Client: What chemical problem does this site on the Pseudoalteromonas SpoIIAA-like protein pose for a nanobody?

Target sequence: MAKFSYRATVDSKEKLIHAAAYGECVEANIIEMYKNLGLALKSNQLKSLVIDVSQLHITYDYPSVLTALQKLNQFVDGVTLARVISPSDTKSGLIEAFADKHGLAIKNFENYNDAVAWVHAVNT

Starting nanobody: EVQLLESGGGLVQPGGSLRLSCAASGFNFSDYNMYWVRQAPGKGPEWVSTIKEDGGSTYYADSVKGRFTISRDNSKNTLYLQMNSLRAEDTAVYYCAKEQAPSGGFVLMYRGQGTLVTVSS

Here is the predicted structure of the unmutated complex.
Amino acid sequence: MAKFSYRATVDSKEKLIHAAAYGECVEANIIEMYKNLGLALKSNQLKSLVIDVSQLHITYDYPSVLTALQKLNQFVDGVTLARVISPSDTKSGLIEAFADKHGLAIKNFENYNDAVAWVHAVNT
Amino acid sequence: EVQLLESGGGLVQPGGSLRLSCAASGFNFSDYNMYWVRQAPGKGPEWVSTIKEDGGSTYYADSVKGRFTISRDNSKNTLYLQMNSLRAEDTAVYYCAKEQAPSGGFVLMYRGQGTLVTVSS
């Protein structure tokens, strides 16, 4: 099983951060990742993040997903966040429901180009 | 202002070769590690290769090892990617990227505009 890692690239033309995360992760990995990505967004004066999580394997259950969302919310407040997921992802609906309930701009996509288009549409 | 201008993309047949270039300006090129990142249609970014600031160490994704070669010419502020034995799965927009100083324990990169490589019969 691959070790958790992620990378991010600032796209100054499109005014967003592109990210991708890989491997097997626990709750703490995800919280720290979004903390660091949130800091990178703030330091670059950006509010849009597109992250490919389709190769990320979370090892924690649905209640832990909700706990993680509550903790990471502070790091992505005011961020338009598009997540690109695997078609086999079974937990992404919970994330969208949480986002809807709390007025967060978080949405899942199966296609990266659709995710980019959505963050542009939201931020216009 | 940091500028990274990729060139050399195009249409090539499987098994063919292509050489990408990236002209860098607005920073001291020789002080920074440089990267190639690619993004296939509809997919997220994929790291391809890294070269250290002095050209002494190079690193490759497993998917390209033995086929791609990263190099740099610090006197010309230019980064290169030689791509041999190209496959359909290499089709992507290729971006040159400059390392930003690490923040929060991960490497954040700044990328250029990209150059399209299409590998098709």
């Amino acid at each position: 099983m691959a070790k958790f890692s992620y990378r991010a690239t600032v796209d100054s033309k499109e005014k967003l951060i592109h990210a991708a995360a890989y491997g097997e992760c626990v709750e703490a990995n995800i919280i720290e990742m979004y903390k660091n990505l949130g800091l990178a967004l703030k330091s670059n004066q950006l509010k849009s993040l597109v992250i490919d999580v389709s190769q990320l394997h979370i090892t924690y259950d649905y209640p832990s997903v909700l706990t993680a969302l509550q903790k990471l919310n502070q790091f992505v407040d005011g961020v338009t966040l598009a997540r690109v997921i695997s078609p086999s992802d079974t937990k992404s609906g919970l994330i969208e429901a949480f986002a809807d309930k709390h007025g967060l701009a978080i949405k899942n996509f199966e296609n990266y180009n659709d995710a980019v288009a959505w963050v542009h549409a939201v931020n216009t | 202002e940091v500028q990274l201008l990729e060139s050399g993309g195009g249409l090539v047949q499987p098994g063919g070769s292509l050489r990408l270039s990236c002209a860098a300006s607005g920073f001291n090129f020789s002080d920074y590690n440089m990267y190639w990142v690619r993004q296939a249609p509809g997919k997220g970014p994929e790291w391809v290769s890294t070269i250290k600031e002095d050209g002494g160490s190079t690193y490759y994704a497993d998917s390209v090892k033995g086929r791609f070669t990263i190099s740099r010419d610090n006197s010309k502020n230019t980064l290169y990617l030689q791509m041999n034995s190209l496959r359909a799965e290499d089709t992507a927009v290729y971006y040159c990227a400059k390392e930003q100083a690490p923040s929060g324990g991960f490497v954040l990169m700044y990328r250029g505009q990209g150059t399209l490589v299409t590998v098709s019969s």

Consultant: Its strands and helices mix nonpolar side chains with charged and polar groups, so a binder must cover the former while satisfying the latter. Every structure and outcome here is a computational prediction about the interface, not a measurement. Initially, the binder's CDR3 lies along target A8 and V10, while framework R111 forms a salt bridge with target D11. Numbering is sequential along each chain.

Client: If F106W/L108V goes into the binder, is the complex more or less stable?

Consultant: Less stable, by prediction. Binder F106 rests against target Y6, A8, N36 and L37, and L108 against target A8, V10 and A40. The variant cannot be placed reliably. Enlarging one side chain while shrinking the other may spoil the fit.

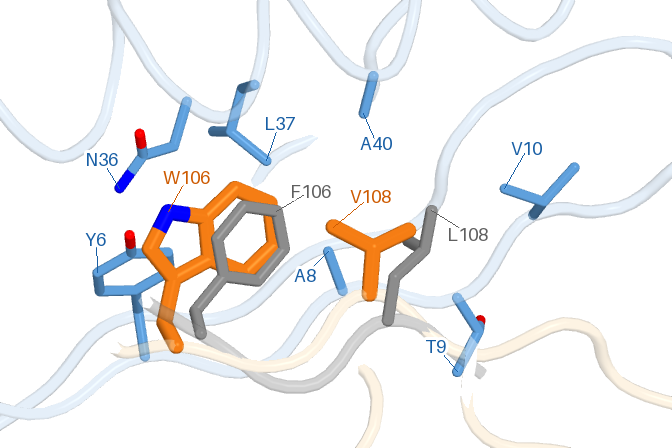
F106W/L108V near target Y6, A8, V10, L37 and A40, with old side chains gray, new ones orange and target residues blue. Here and below, any dashes link polar atoms that lie close in one sampled model; only those that persist from model to model count as bonds in the text.

Client: Estimate whether F106V/M109V improves, impairs or maintains binding.

Consultant: Likely impairs it severely, with no dependable pose predicted. Binder M109 makes backbone hydrogen bonds with target A8 and V10. Valine could keep those in principle, so lost side-chain reach at either position is a plausible cause.

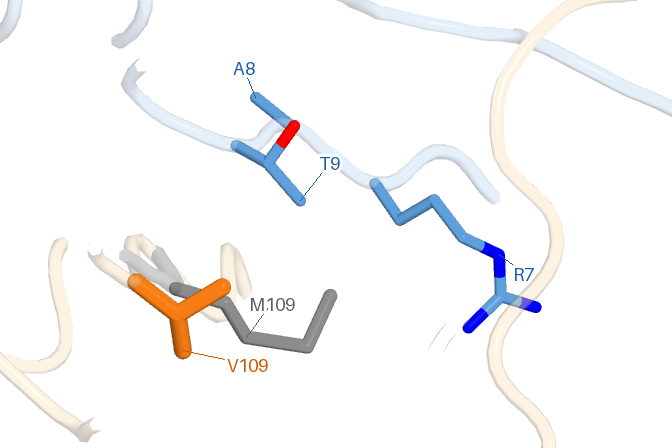
M109V beside target R7, A8 and T9.

Client: What is your best estimate of whether M109H alone strengthens, weakens or preserves binding?

Consultant: Weakens it greatly, by this estimate. The pairing with target A8 and V10 gives way to an uncertain arrangement. Side-chain identity evidently matters here, perhaps because a rigid, polar ring fits the strand less well than flexible methionine.

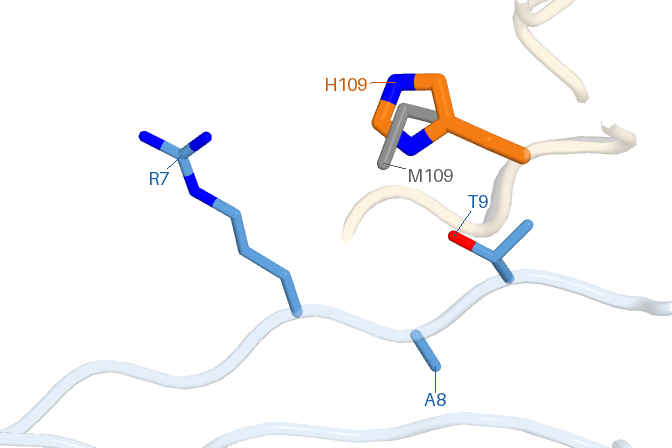
M109H beside target R7, A8 and T9.

Client: Does Q100L undermine what the starting design already does well?

Consultant: No, it is predicted to build on it, and becomes the running best. Binder Q100 only grazes target N44; leucine grazes V10 too. Elsewhere, binder M109 gains packing against target R7 and T9, and Y110 a hydrogen bond to target S12. The benefit may therefore be indirect, through a better-seated loop.

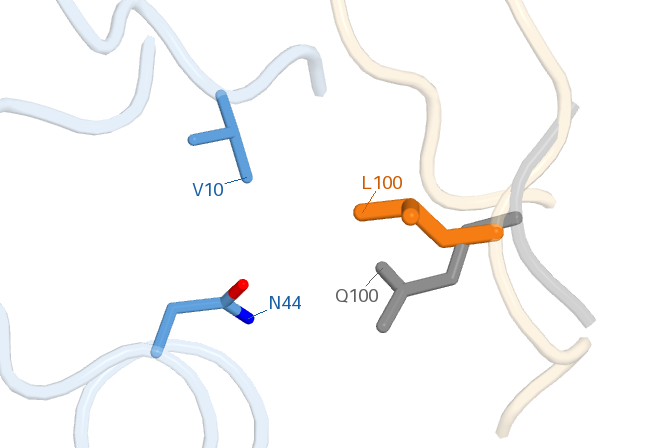
Q100L near target V10 and N44.

Client: Describe the binding consequence of adding G105R.

Consultant: Decline, as modelled. Binder G105 has no stable contact, whereas arginine lies against target F4, S5, Y6 and E32, bonding to Y6's backbone and forming a salt bridge with E32. Binder V107 also gains a backbone bond to target Y6. These gains do not explain the decline, and the mutation is left out.

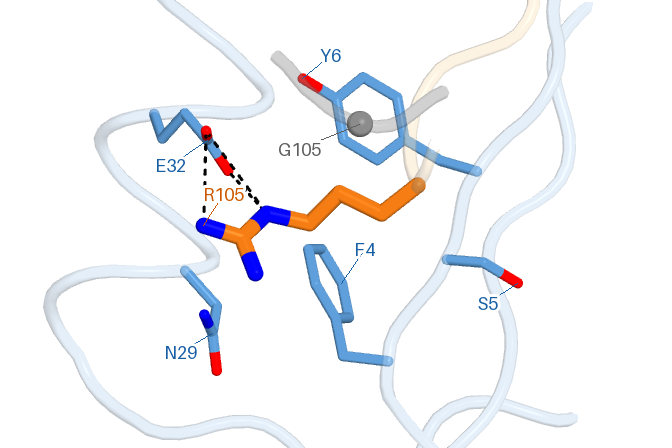
G105R near target F4, S5, Y6 and E32, with the old binder laid onto the new pose.

Client: Does L108D/Y110T strengthen or weaken the complex?

Consultant: Weakens it sharply in the prediction, leaving no trustworthy pose. Binder L108 covers target A8, V10 and A40, while Y110 meets target V10 and S12. Burying a carboxylate among nonpolar groups is usually costly, though losing the aromatic ring may also contribute.

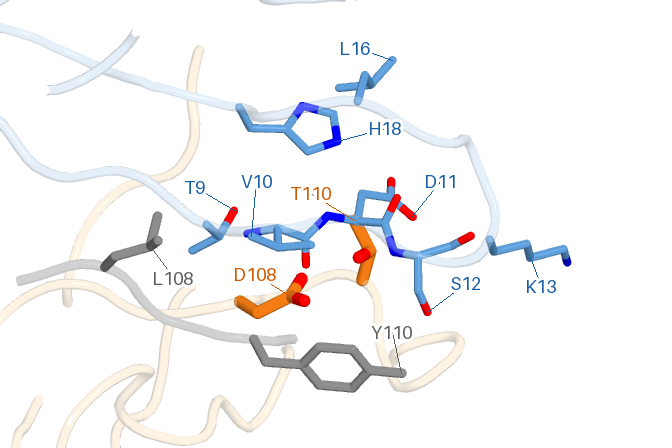
L108D/Y110T near target V10, D11 and S12, with the variant laid onto the earlier design's pose.

Client: With G104M/V107N, would the complex be more or less stable?

Consultant: Far less stable, as computed. Binder G104's backbone hydrogen bond to target N36 disappears, and methionine finds no lasting partner. Binder V107 only brushes target R7 and A8; asparagine contacts Y6 and bonds to A8's backbone. However, binder F106 trades target Y6 and N36 for R7, suggesting an unfavorable loop shift.

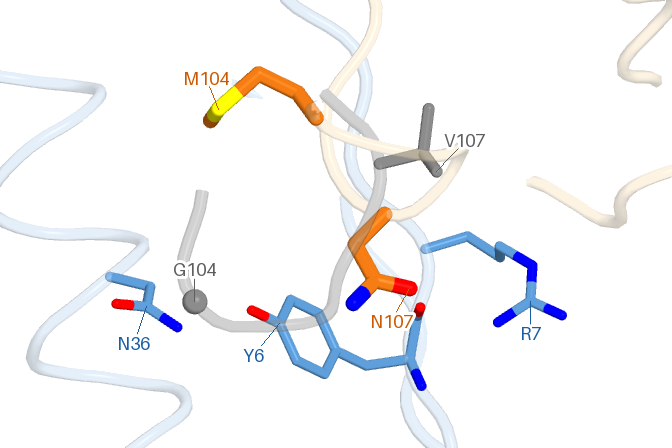
G104M/V107N near target Y6, R7 and N36.

Client: Would you expect F106Y/Y110N to improve, impair or maintain binding?

Consultant: I expect it to impair binding badly. Tyrosine at binder 106 keeps target Y6 and N36 but loses L37. Asparagine at 110 loses the packing and hydrogen bond with target S12 and scarcely reaches V10. Either loss could matter, and this step cannot separate them.

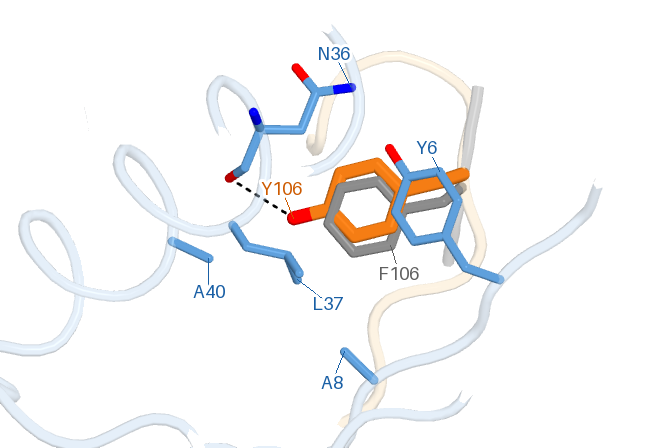
F106Y among target Y6, A8, N36, L37 and A40.

Client: By your estimate, does F106P/M109W/Y110H strengthen, weaken or preserve binding?

Consultant: Weakens it greatly, by prediction, and no convincing pose emerges. The original side chains span target Y6 to S12 and reach helix residues N36 and L37. Proline removes a backbone donor, tryptophan adds bulk and histidine shortens the reach, so several explanations are possible.

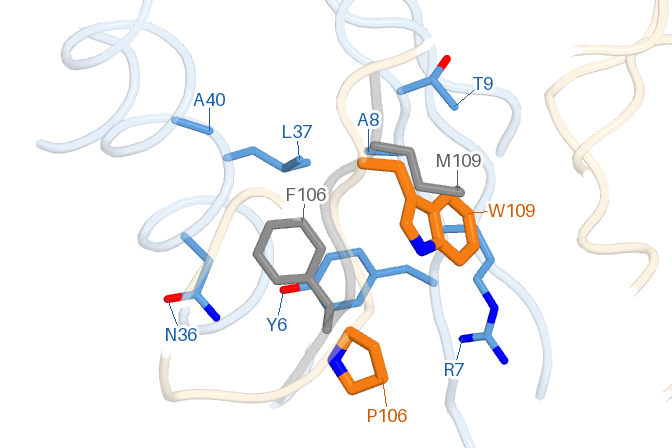
F106P/M109W near target Y6, R7, T9, N36 and L37.

Client: Does G104N/F106L/L108M undermine what the running best does well?

Consultant: Yes, it is predicted to undermine it heavily. Binder G104 bonds to target N36, while F106 and L108 fit between the target's strand and helix. The variant's placement is unresolved. Leucine and methionine remain hydrophobic, hinting that shape matters, but replacing flexible glycine could also be responsible.

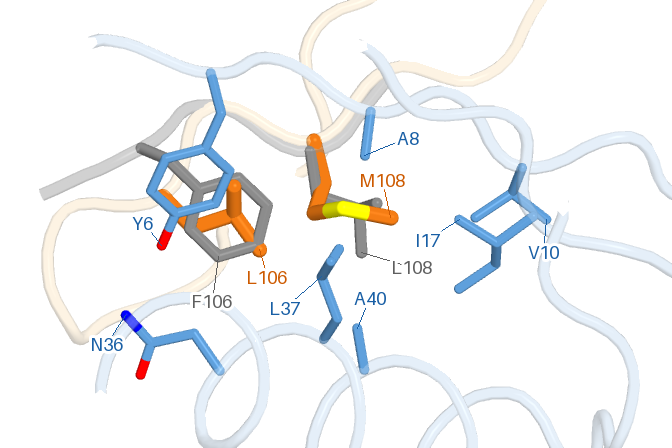
F106L/L108M near target Y6, A8, V10, L37 and A40.

Client: What is the binding consequence of V107I?

Consultant: None, or nearly none, as predicted. Valine skims target R7 and A8; isoleucine makes a backbone bond with A8, and binder L100 settles against target V10. Both branched side chains suit a strand, which may explain the tolerance. The running best keeps valine.

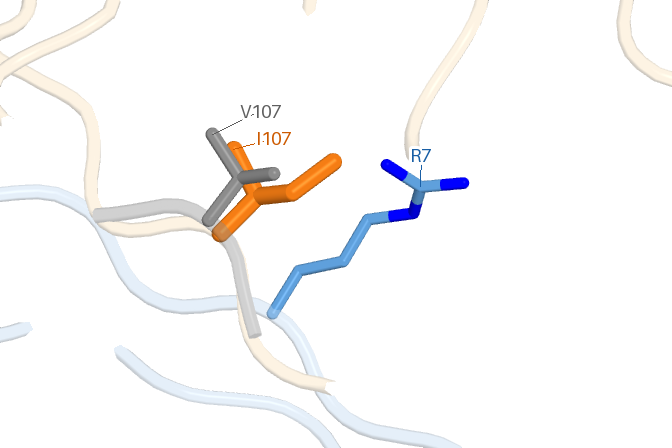
V107I beside target R7.

Client: Does L108G/M109G strengthen or weaken the complex?

Consultant: Weakens it drastically, as modelled, without a reliable pose. These mutations remove the side chains covering target R7 through V10, plus A40. Consecutive glycines may also loosen the backbone that pairs with the target strand.

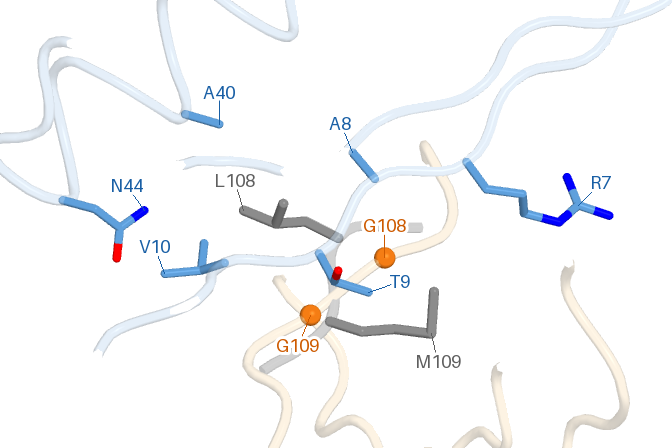
L108G/M109G near target R7, A8, T9, V10 and A40.

Client: If G104L/Y110M goes in, is the complex more or less stable?

Consultant: More stable, by prediction, so both join Q100L in the running best. Binder 104 exchanges its backbone bond to target N36 for light contact with N36, L39 and A40. Methionine at 110 loses target S12 and only brushes V10. Binder L100 gains packing on target V10, while the framework loses contacts with target Y112 and gains one with H18. These mixed changes do not clearly explain the improvement.

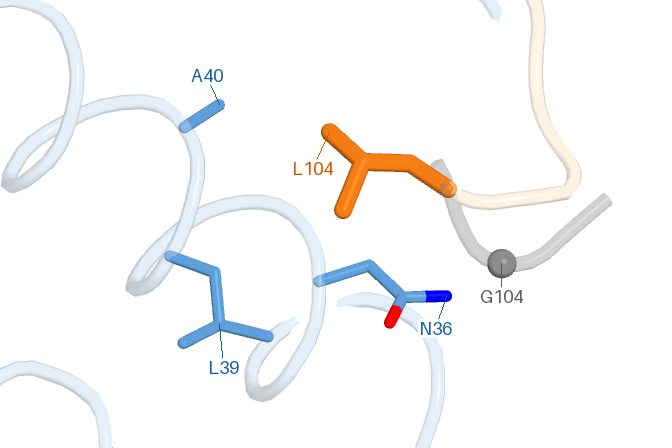
G104L beside target N36, L39 and A40.

Client: Estimate whether A101S/L104S improves, impairs or maintains binding.

Consultant: Likely impairs it, going by the prediction, so the running best stands. Binder 101 has no persistent contact either way. Serine at 104 still grazes target N36 but loses L39 and A40, suggesting that leucine's light nonpolar contact is useful, although A101S could affect the loop.

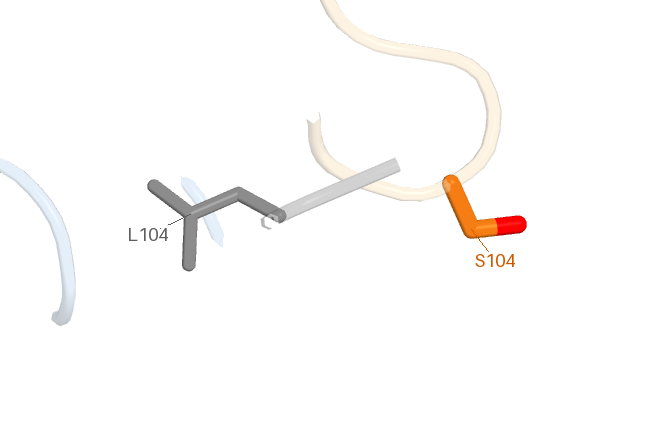
L104S, with the old binder laid onto the new pose and no target residue close enough to draw.

Client: Does P102A/G105R/M110Y undermine the running best?

Consultant: No, it is predicted to build on it, and all three are carried forward. Binder 102 has no steady contact before or after. R105 adds a backbone bond to target Y6 that glycine lacked, and restored Y110 regains packing on target V10 and S12 and the S12 hydrogen bond. Framework Q39 and G42 recover target Y112, though binder L100 and L108 lose packing on target V10. G105R alone fares worse in the earlier background, so arginine cannot simply take the credit.

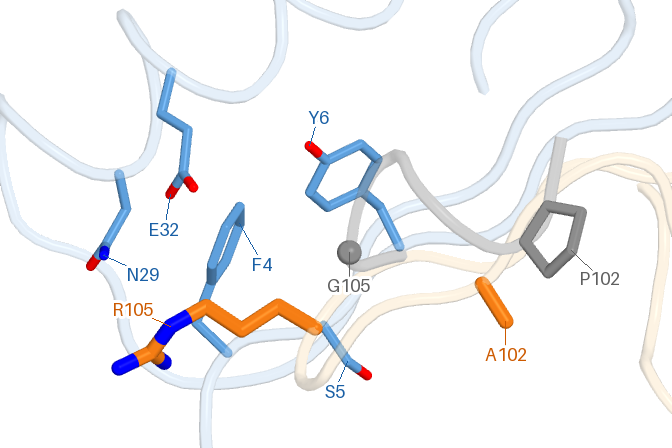
P102A/G105R with target F4, S5, Y6 and E32, the old binder laid onto the new pose.

Client: Does L108F strengthen or weaken the complex?

Consultant: Weakens it severely, as computed. Binder L108 nestles against target A8 and A40, whereas the phenylalanine variant has no credible pose. This space probably suits leucine's size and shape, and hydrophobicity alone seems insufficient.

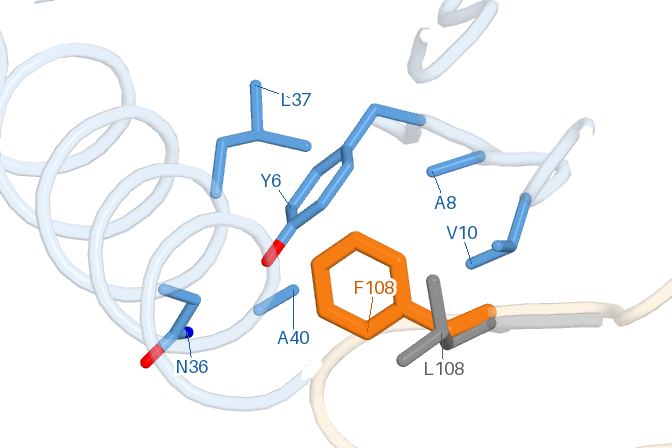
L108F among target Y6, A8, V10, L37 and A40.

Client: Which design comes out best overall?

Consultant: The one carrying Q100L/P102A/G104L/G105R, predicted to bind far better than the start, with a confidently modelled interface.

Its sequence: EVQLLESGGGLVQPGGSLRLSCAASGFNFSDYNMYWVRQAPGKGPEWVSTIKEDGGSTYYADSVKGRFTISRDNSKNTLYLQMNSLRAEDTAVYYCAKELAASLRFVLMYRGQGTLVTVSS

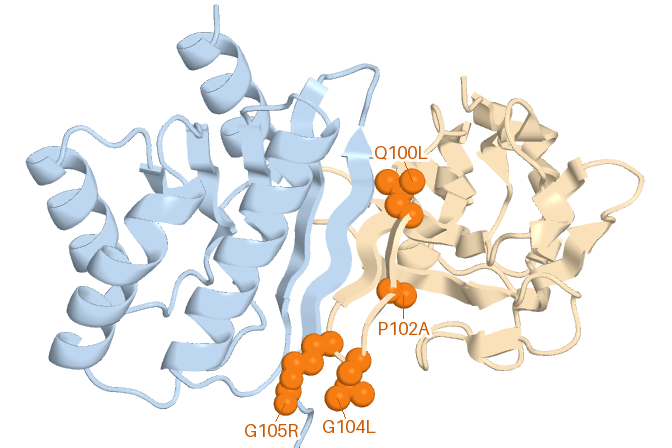
The whole final complex, with the target pale blue, the binder pale orange and side chains that differ from the start as orange spheres.

Client: What does this target want from a binder?

Consultant: The predictions favor a backbone that pairs with target Y6, A8 and V10 through binder 105, 107, 109 and 111. Along it, they favor leucine at 108 against target A8 and A40, and methionine at 109 across target R7 and T9. Phenylalanine at 106 bridges strand and helix, though it is only ever replaced alongside other mutations. Framework R111 supplies a positive charge for target D11, while Q39, G42 and P45 meet target Y112.

On the binder's periphery, leucine is favored at 100 and possibly 104. Position 107 accepts valine or isoleucine, and both tyrosine and methionine at 110 occur in improved designs. The predictions argue against phenylalanine at 108 and histidine at 109 and, less directly, against charge or small residues at 108 and short polar ones at 110. Extra contacts alone do not guarantee better predicted binding.